The binder covers a mostly helical surface of adenylosuccinate lyase from Sphingobacterium hungaricum, where tryptophans and small nonpolar patches lie among positively charged side chains. The target sequence shown may be a single domain of the enzyme.

Target: MFDAKKIEELSIVLRNFKAMDFSLSDLDGITLKDLLQLSISYQYKQVGWRAAWVLETVVLANPSYLLAIQDELIESLSVQKDWSSLRSYSKILMELTNPKKSFSLSKEQEEIIIEDTFNWMIDIDCPLAVRCNCMDILYQLSSEHEWIKDELIEQINLFLKTPTPALASRGNKILKRILNS

Starting minibinder, 64 residues: GENVFEFFDEDMAEMIDSLIYEYAFSKGYTVEEIIKRLGISREQLKKLVEEWFNDDEILRELFN

Structure prediction before any mutation:
């Protein structure tokens, strides 16, 4: 729990650091778990999506940090409701599910990720950034969960009926990958 | 038309995503600098941000 003075100090720090130059040590005693909690707690609204963005930046720059927060991140997926925070969470999930990386997910963790990313992707309010990330996550999991391929093809074809250029480009790339696999 | 995505492919959308987050987080770029780099209007950028992020707080921070 952080008091209002600490939250204001964090808000100033988070607004003034560039992502490329940022390190966890700049946050004096704030842990990865604290950043995660700040990103989902209504009480910390003024730092919410910025905390998620800092978390994304730090864990993508250092795989050992991602490994350290993996379980807690996956457990918090269902309670995160902010689309800007979910943009950051989905970027982290793309890394966690990347078959070219060495992260290990339990069967239960994969099922949680699949369920939540499908729910986000099909939500009518889902922004294009999150929807595109969800397609990548689900594709990356489809090699071990073959049923995903048919569902993903169906959803992408629905999106392509009224596409934007970005959605059409990403959707067609995923369809090509599925057909070639 | 008024469809700003007629100007954007996926690569431009990802570049705008990165620029917006750098602006919002680090204050390294102003909206005017983003507009100038991309060669688009302020109205086109606002519409793209609305569709790409769907987040009123990001809109207020960028365009307020």
């Amino acid at each position: 729990m952080f008091d209002a003075k600490k939250i204001e100090e964090l808000s100033i720090v988070l607004r003034n650091f560039k992502a490329m130059d940022f390190s966890l040590s700049d946050l004096d005693g704030i842990t990865l778990k604290d950043l995660l909690q700040l990103s989902i707690s209504y009480q910390y609204k003024q730092v919410g999506w910025r905390a998620a963005w800092v978390l994304e930046t730090v864990v993508l720059a250092n795989p050992s940090y991602l490994l350290a927060i993996q379980d807690e991140l996956i457990e918090s997926l269902s309670v995160q409701k902010d689309w800007s925070s979910l943009r950051s969470y989905s970027k982290i999930l793309m890394e966690l599910t990347n078959p070219k990386k060495s992260f290990s997910l339990s069967k239960e963790q994969e099922e949680i990720i699949i369920e939540d990313t499908f729910n986000w992707m099909i939500d009518i309010d889902c922004p294009l950034a999150v929807r595109c990330n969800c397609m990548d996550i689900l594709y990356q999991l489809s090699s071990e969960h073959e049923w995903i391929k048919d569902e993903l093809i169906e959803q992408i074809n629905l999106f392509l009926k009224t596409p934007t250029p970005a959605l059409a480009s990403r959707g067609n790339k995923i369809l090509k990958r599925i057909l070639n696999s | 038309g008024e469809n700003v995505f007629e100007f954007f492919d996926e690569d431009m959308a990802e570049m705008i995503d990165s620029l917006i987050y750098e602006y919002a987080f680090s204050k390294g770029y102003t909206v005017e600098e983003i507009i100038k780099r991309l060669g688009i209007s302020r109205e086109q950028l606002k519409k793209l941000v609305e569709e790409w992020f769907n987040d009123d707080e990001i809109l207020r921070e960028l365009f307020n």

At the start, the binder's first helix lies against target W49 and W53 and forms salt bridges with target R87, K91 and R170, while its third helix meets target L128 and A129. All structures and effects on binding described here are computed, not measured. Each trial alters the working design, meaning the best design so far, and is compared with it.

## Trial 1

Would the E51->Q variant be expected to outcompete the starting design for the target?

Prediction: No, plausibly it would lose. Binder E51, in helix 3, only grazes target P127 and L128. Glutamine removes the charge but keeps the length. The variant cannot be placed reliably on the target, so contacts do not explain the loss, and E51 stays.

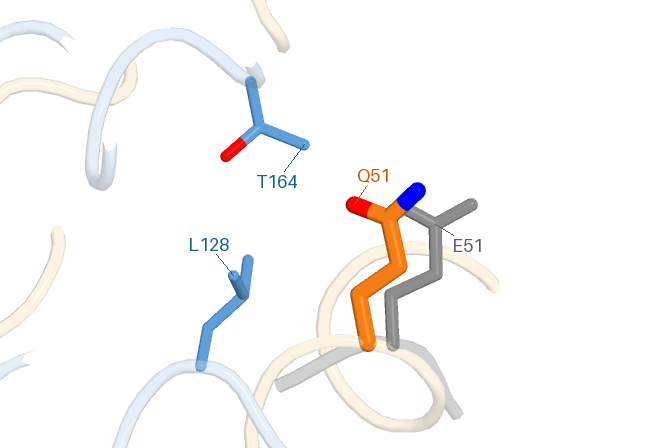
E51->Q near target L128 and T164, with the old side chain gray, the new one orange and target residues blue. Each close-up shows one of several predicted models, with close polar atoms joined by dashes; some don't hold up in repeat predictions, and the text doesn't count them.

## Trial 2

Could E6->A give the binder a tighter predicted hold?

Prediction: No, the modelled hold stays similar. Neither side chain makes a lasting target contact from this binder loop. A backbone hydrogen bond appears between binder E10 and target S169 without evident benefit, and the substitution is not kept.

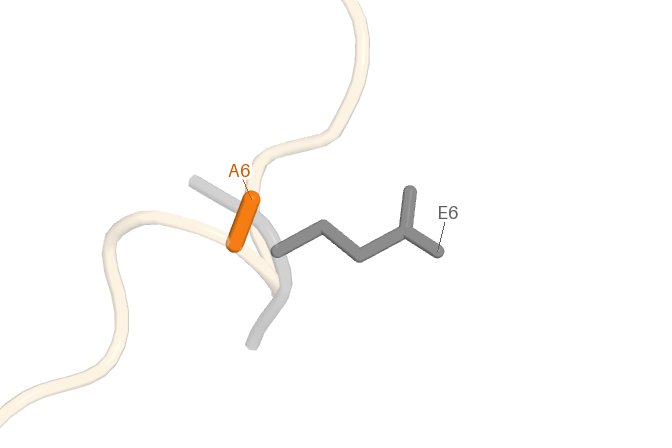
E6->A, with the old binder laid onto the new pose and no target residue near enough to draw.

## Trial 3

Would E22->R strengthen the binder's modelled grip?

Prediction: No, computed binding stays roughly where it was. In helix 1, the glutamate skims target A19 and W53, and the arginine skims target M20. Such marginal contact may explain why reversing the charge matters little. The working design is unchanged.

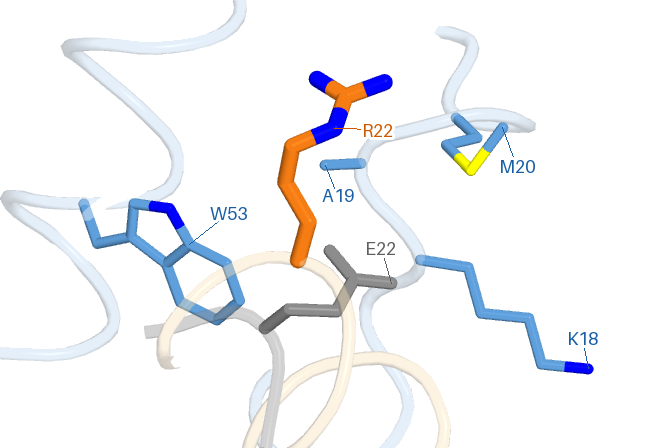
E22->R beside target K18, A19, M20 and W53.

## Trial 4

Would you expect E51->A to destabilise the complex?

Prediction: No, the modelled complex is likely stabilised. Where glutamate only brushed the target, binder A51 forms a backbone-to-backbone hydrogen bond with target L128. Binder F8 also gains packing against that leucine and a backbone hydrogen bond with target A166. A short, helix-friendly side chain may let the chains approach more closely. A51 is carried forward.

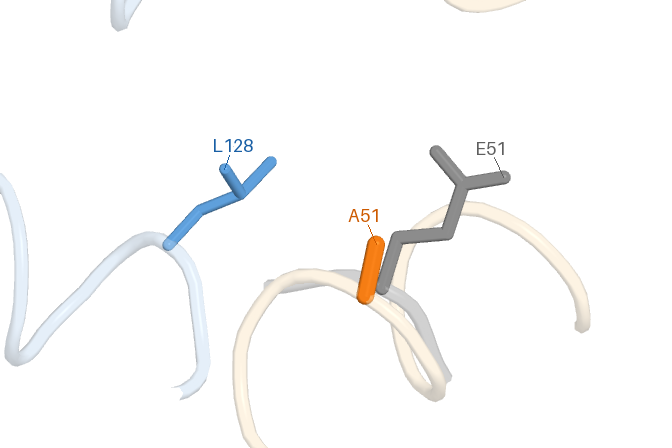
E51->A beside target L128.

## Trial 5

Is F5->L/I58->L harmful or helpful?

Prediction: Helpful, apparently. Binder loop residue F5 rests on target T164, whereas L5 only grazes T164 and P165. In helix 4, I58 skims target W49 and S84, and L58 just S84. Elsewhere, binder E10 gains packing with target A166, and binder W52 loses it with target C132. These shifts do not clearly explain the gain, and neither substitution can be credited alone. Both are kept.

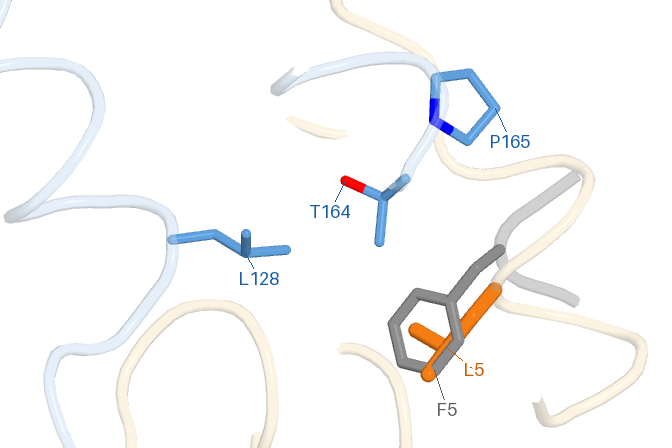
F5->L near target L128, T164 and P165.

## Trial 6

Does F25->Y/W52->Y retain, exceed or fall short of the working design's predicted binding?

Prediction: It falls far short. Binder F25, in helix 1, lies against target W49, R50 and W53. Binder W52, in helix 3, covers target L128 and A129 and shares a backbone hydrogen bond with A129. The variant finds no dependable pose. An added hydroxyl at 25 or a smaller ring at 52 could spoil this packing, but the effects cannot be separated. Both are dropped.

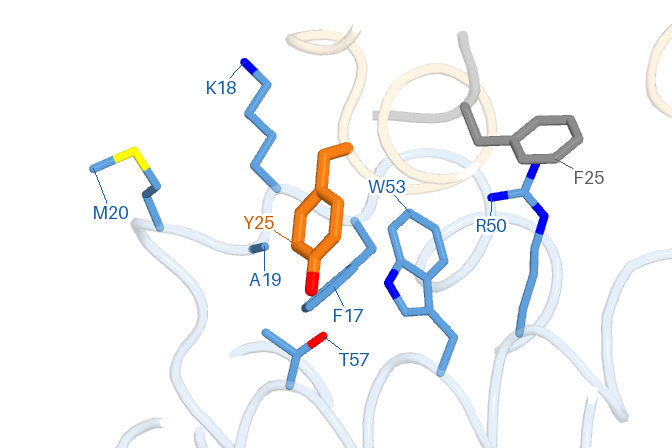
F25->Y, laid onto the earlier design's pose, with target F17, K18, A19, M20, R50, W53 and T57.

## Trial 7

Would the Y21->G variant be expected to outcompete the working design?

Prediction: Yes, plausibly it would. Binder Y21, in helix 1, presses against target W49, W53 and R87, while glycine hardly reaches W53. Lost contacts do not explain an improvement, though removing the bulky ring may let the helix settle differently against the tryptophans. G21 joins the working design.

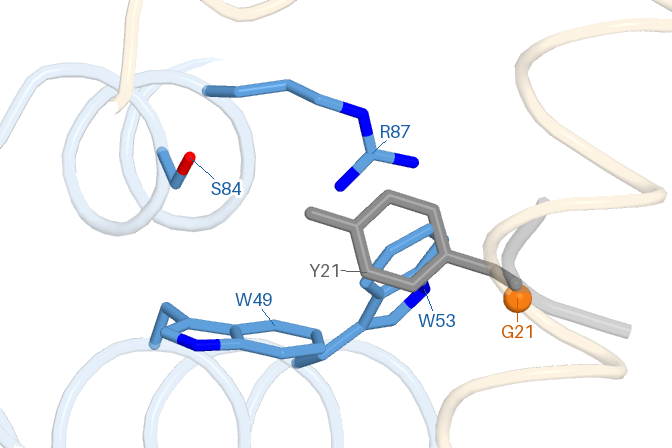
Y21->G among target W49, W53, S84 and R87.

## Trial 8

Could E10->D tighten the binder's computed hold?

Prediction: No, a far looser hold is expected. Binder E10, in helix 1, packs against target A166 and S169, hydrogen-bonds to S169 and forms salt bridges with target R170 and K173. Aspartate keeps only the hydrogen bond. It has the same charge but is one carbon shorter, so reach probably matters. E10 stays.

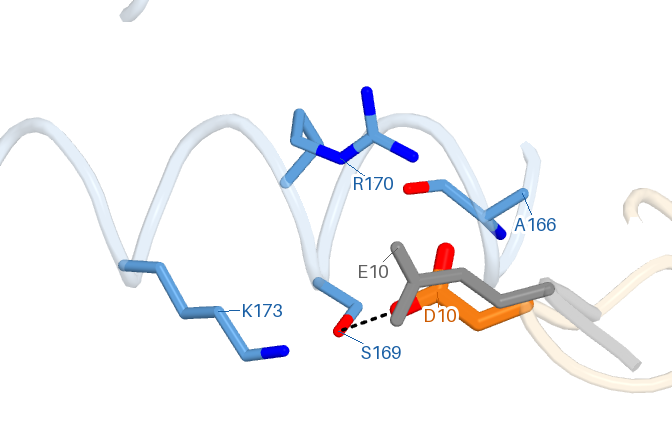
E10->D with target A166, S169, R170 and K173.

## Trial 9

Would G21->R strengthen the predicted grip on the target?

Prediction: No, it weakens the modelled grip. Unlike the glycine, which barely meets target W53, binder R21 packs against that ring, forms a salt bridge with target E56 and hydrogen-bonds to target T57. However, it also sits near the like charge of target R87. Repulsion, or the return of bulk to this part of helix 1, may outweigh the new contacts. G21 remains.

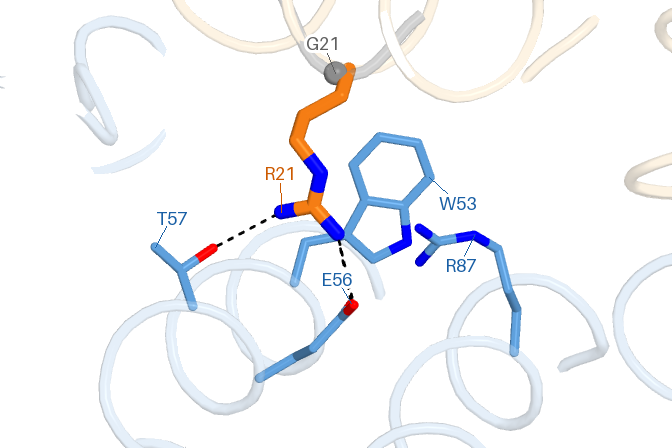
G21->R with target W53, E56, T57 and R87.

## Trial 10

Would you expect E10->L/Y23->F/A24->E/K27->R to destabilise the complex?

Prediction: Yes, the modelled complex is likely destabilised, and severely. Leucine cannot make the salt bridges of binder E10. Further along helix 1, glutamate puts charge and bulk where A24 nestles against target W49 and hydrogen-bonds through its backbone to target R50. Binder Y23 only skims those two residues, and loop residue K27 skims target R15 and N16. No reliable pose emerges, and no single substitution can be blamed. None is kept.

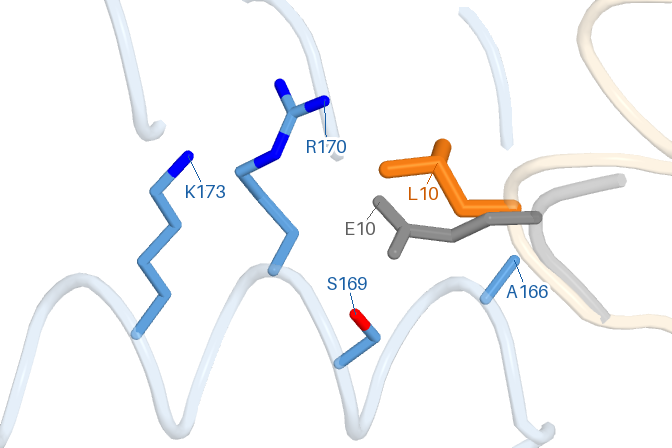
E10->L with target A166, S169, R170 and K173.

## Trial 11

Is A24->L harmful or helpful?

Prediction: Harmful, apparently. Binder A24's packing against target W49 and its backbone hydrogen bond to target R50 both disappear, and leucine makes no consistent contact in their place. This face of helix 1 may lie too close to the target for a larger side chain. A24 stays.

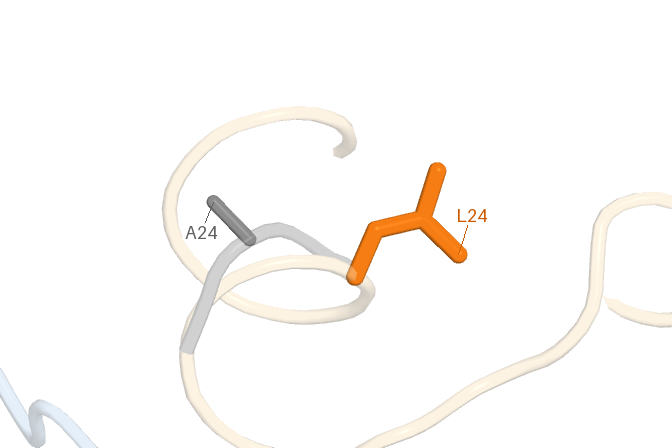
A24->L, with the old binder laid onto the new pose and no target residue close enough to show.

## Trial 12

Does A51->F/F53->N retain, exceed or fall short of the working design's computed binding?

Prediction: It falls short by a wide margin. In helix 3, binder A51 makes its backbone bond to target L128, and binder F53 lies against target W53 and R87. The variant has no trustworthy pose. Phenylalanine at 51 might crowd the backbone contact, and asparagine at 53 gives up a ring suited to both tryptophan and arginine. Either could contribute, and neither is kept.

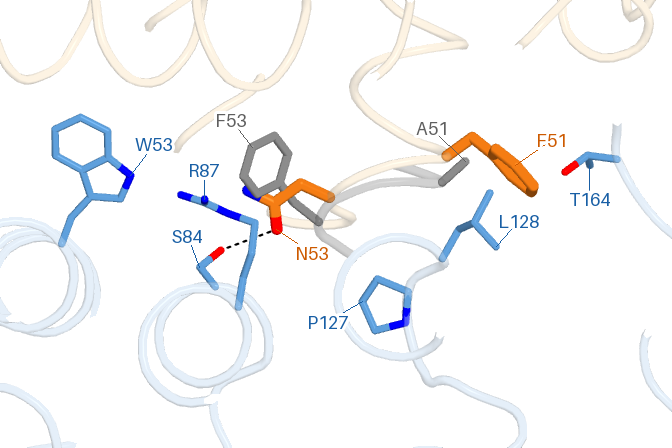
A51->F/F53->N with target W53, S84, R87, P127, L128 and T164.

## Trial 13

Would the E6->I/D9->L variant be expected to outcompete the working design?

Prediction: No, plausibly it would lose heavily. Both binder loop residues lie at the edge of the interface, E6 grazing target P165 and D9 grazing P165 and A166. With these acids replaced by nonpolar side chains, the binder cannot be positioned with confidence. Such faint contacts do not account for so large a loss. The pair is discarded.

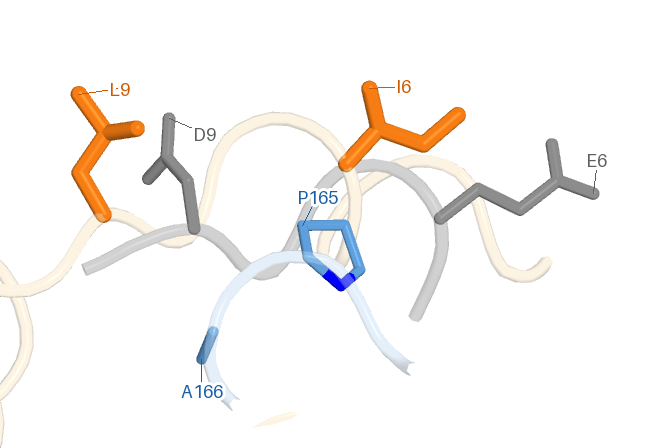
E6->I/D9->L near target P165 and A166.

## Trial 14

Could A51->G give the binder a tighter modelled hold?

Prediction: No, the computed hold is far looser. Glycine could in principle keep alanine's backbone bond to target L128, yet no convincing pose is found. Its flexibility may unsettle helix 3, which suggests that position 51 needs helix support as well as small size. A51 remains.

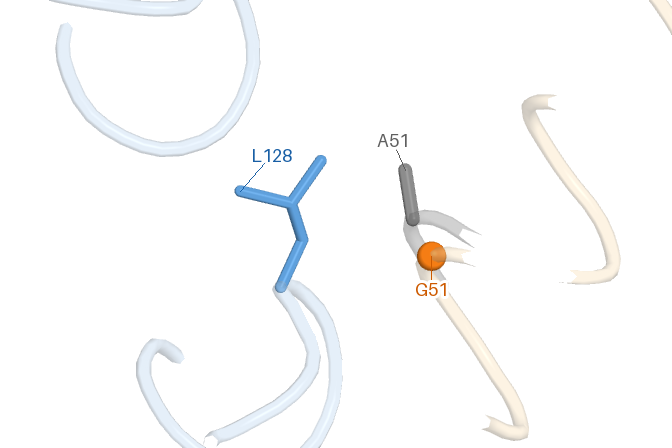
A51->G beside target L128.

## Trial 15

Would F25->L/S26->K/N54->G/E57->S strengthen the predicted grip?

Prediction: Yes, it strengthens computed binding. In helix 1, binder L25 keeps the phenylalanine's current packing against target F17, W53 and V54 and adds target A19. In the adjoining loop, K26 grazes target R15, as serine did, and also F17. Binder loop residue N54 packed against target W83 and P127 and hydrogen-bonded to the backbone of target D125, whereas G54 merely skims P127.

In helix 4, S57 trades the glutamate's packing on target K45 for side-chain and backbone hydrogen bonds with target D82 and S84. Binder D55 loses its contacts with S84, while binder D56 bonds to the backbone of target W83 and meets D82 despite their like charges. The smaller residues may let this stretch reseat itself, but no substitution is tested alone. All four are kept.

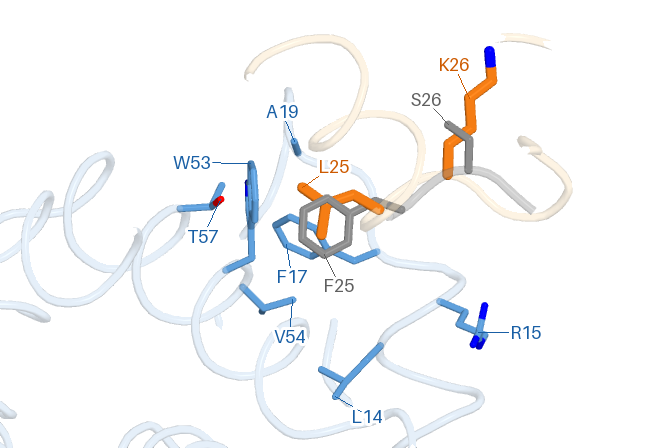
F25->L/S26->K with target L14, R15, F17, A19, W53, V54 and T57.

## What the target wants

The best design overall comes from trial 15 and carries F5->L/Y21->G/F25->L/S26->K/E51->A/N54->G/E57->S/I58->L. It is predicted to bind far better than the start, with a confidently modelled interface.

Final design: GENVLEFFDEDMAEMIDSLIGEYALKKGYTVEEIIKRLGISREQLKKLVEAWFGDDSLLRELFN

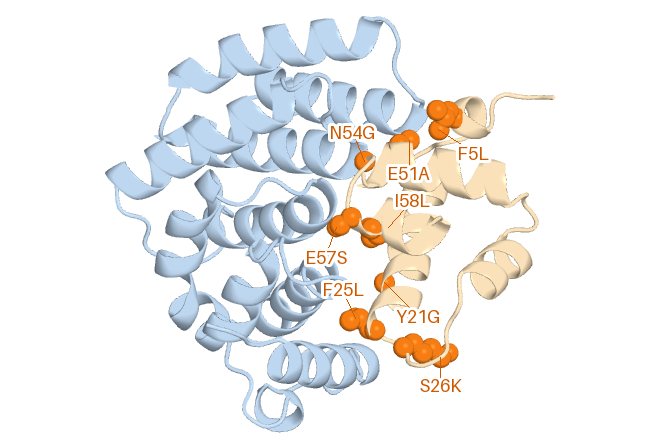
The final complex, with the target pale blue, the binder pale orange and side chains that differ from the start as orange spheres.

The predictions favor a nonpolar centre, with binder I20, Y23, A24, L25, F53 and L58 around target W49 and W53, and binder F8 and W52 on target L128. Acids meet the surrounding positive charges: binder E10 pairs with target R170 and K173, binder D17 with target R87, and binder E61 with target R15 and R50. Several of these roles rest on the modelled structure alone.

Single substitutions give the firmest guidance, favoring glutamate's reach at binder position 10, glycine at 21, and alanine at 24 and 51. Leucine at 25 and a hydrogen-bonding serine at 57 are favored only as part of a group. The predictions argue against shortening E10, adding bulk at 21 or 24, and placing glycine or a long polar side chain at 51. Losses from combined substitutions also suggest caution in replacing binder W52 or F53, or in making positions 6 and 9 both nonpolar.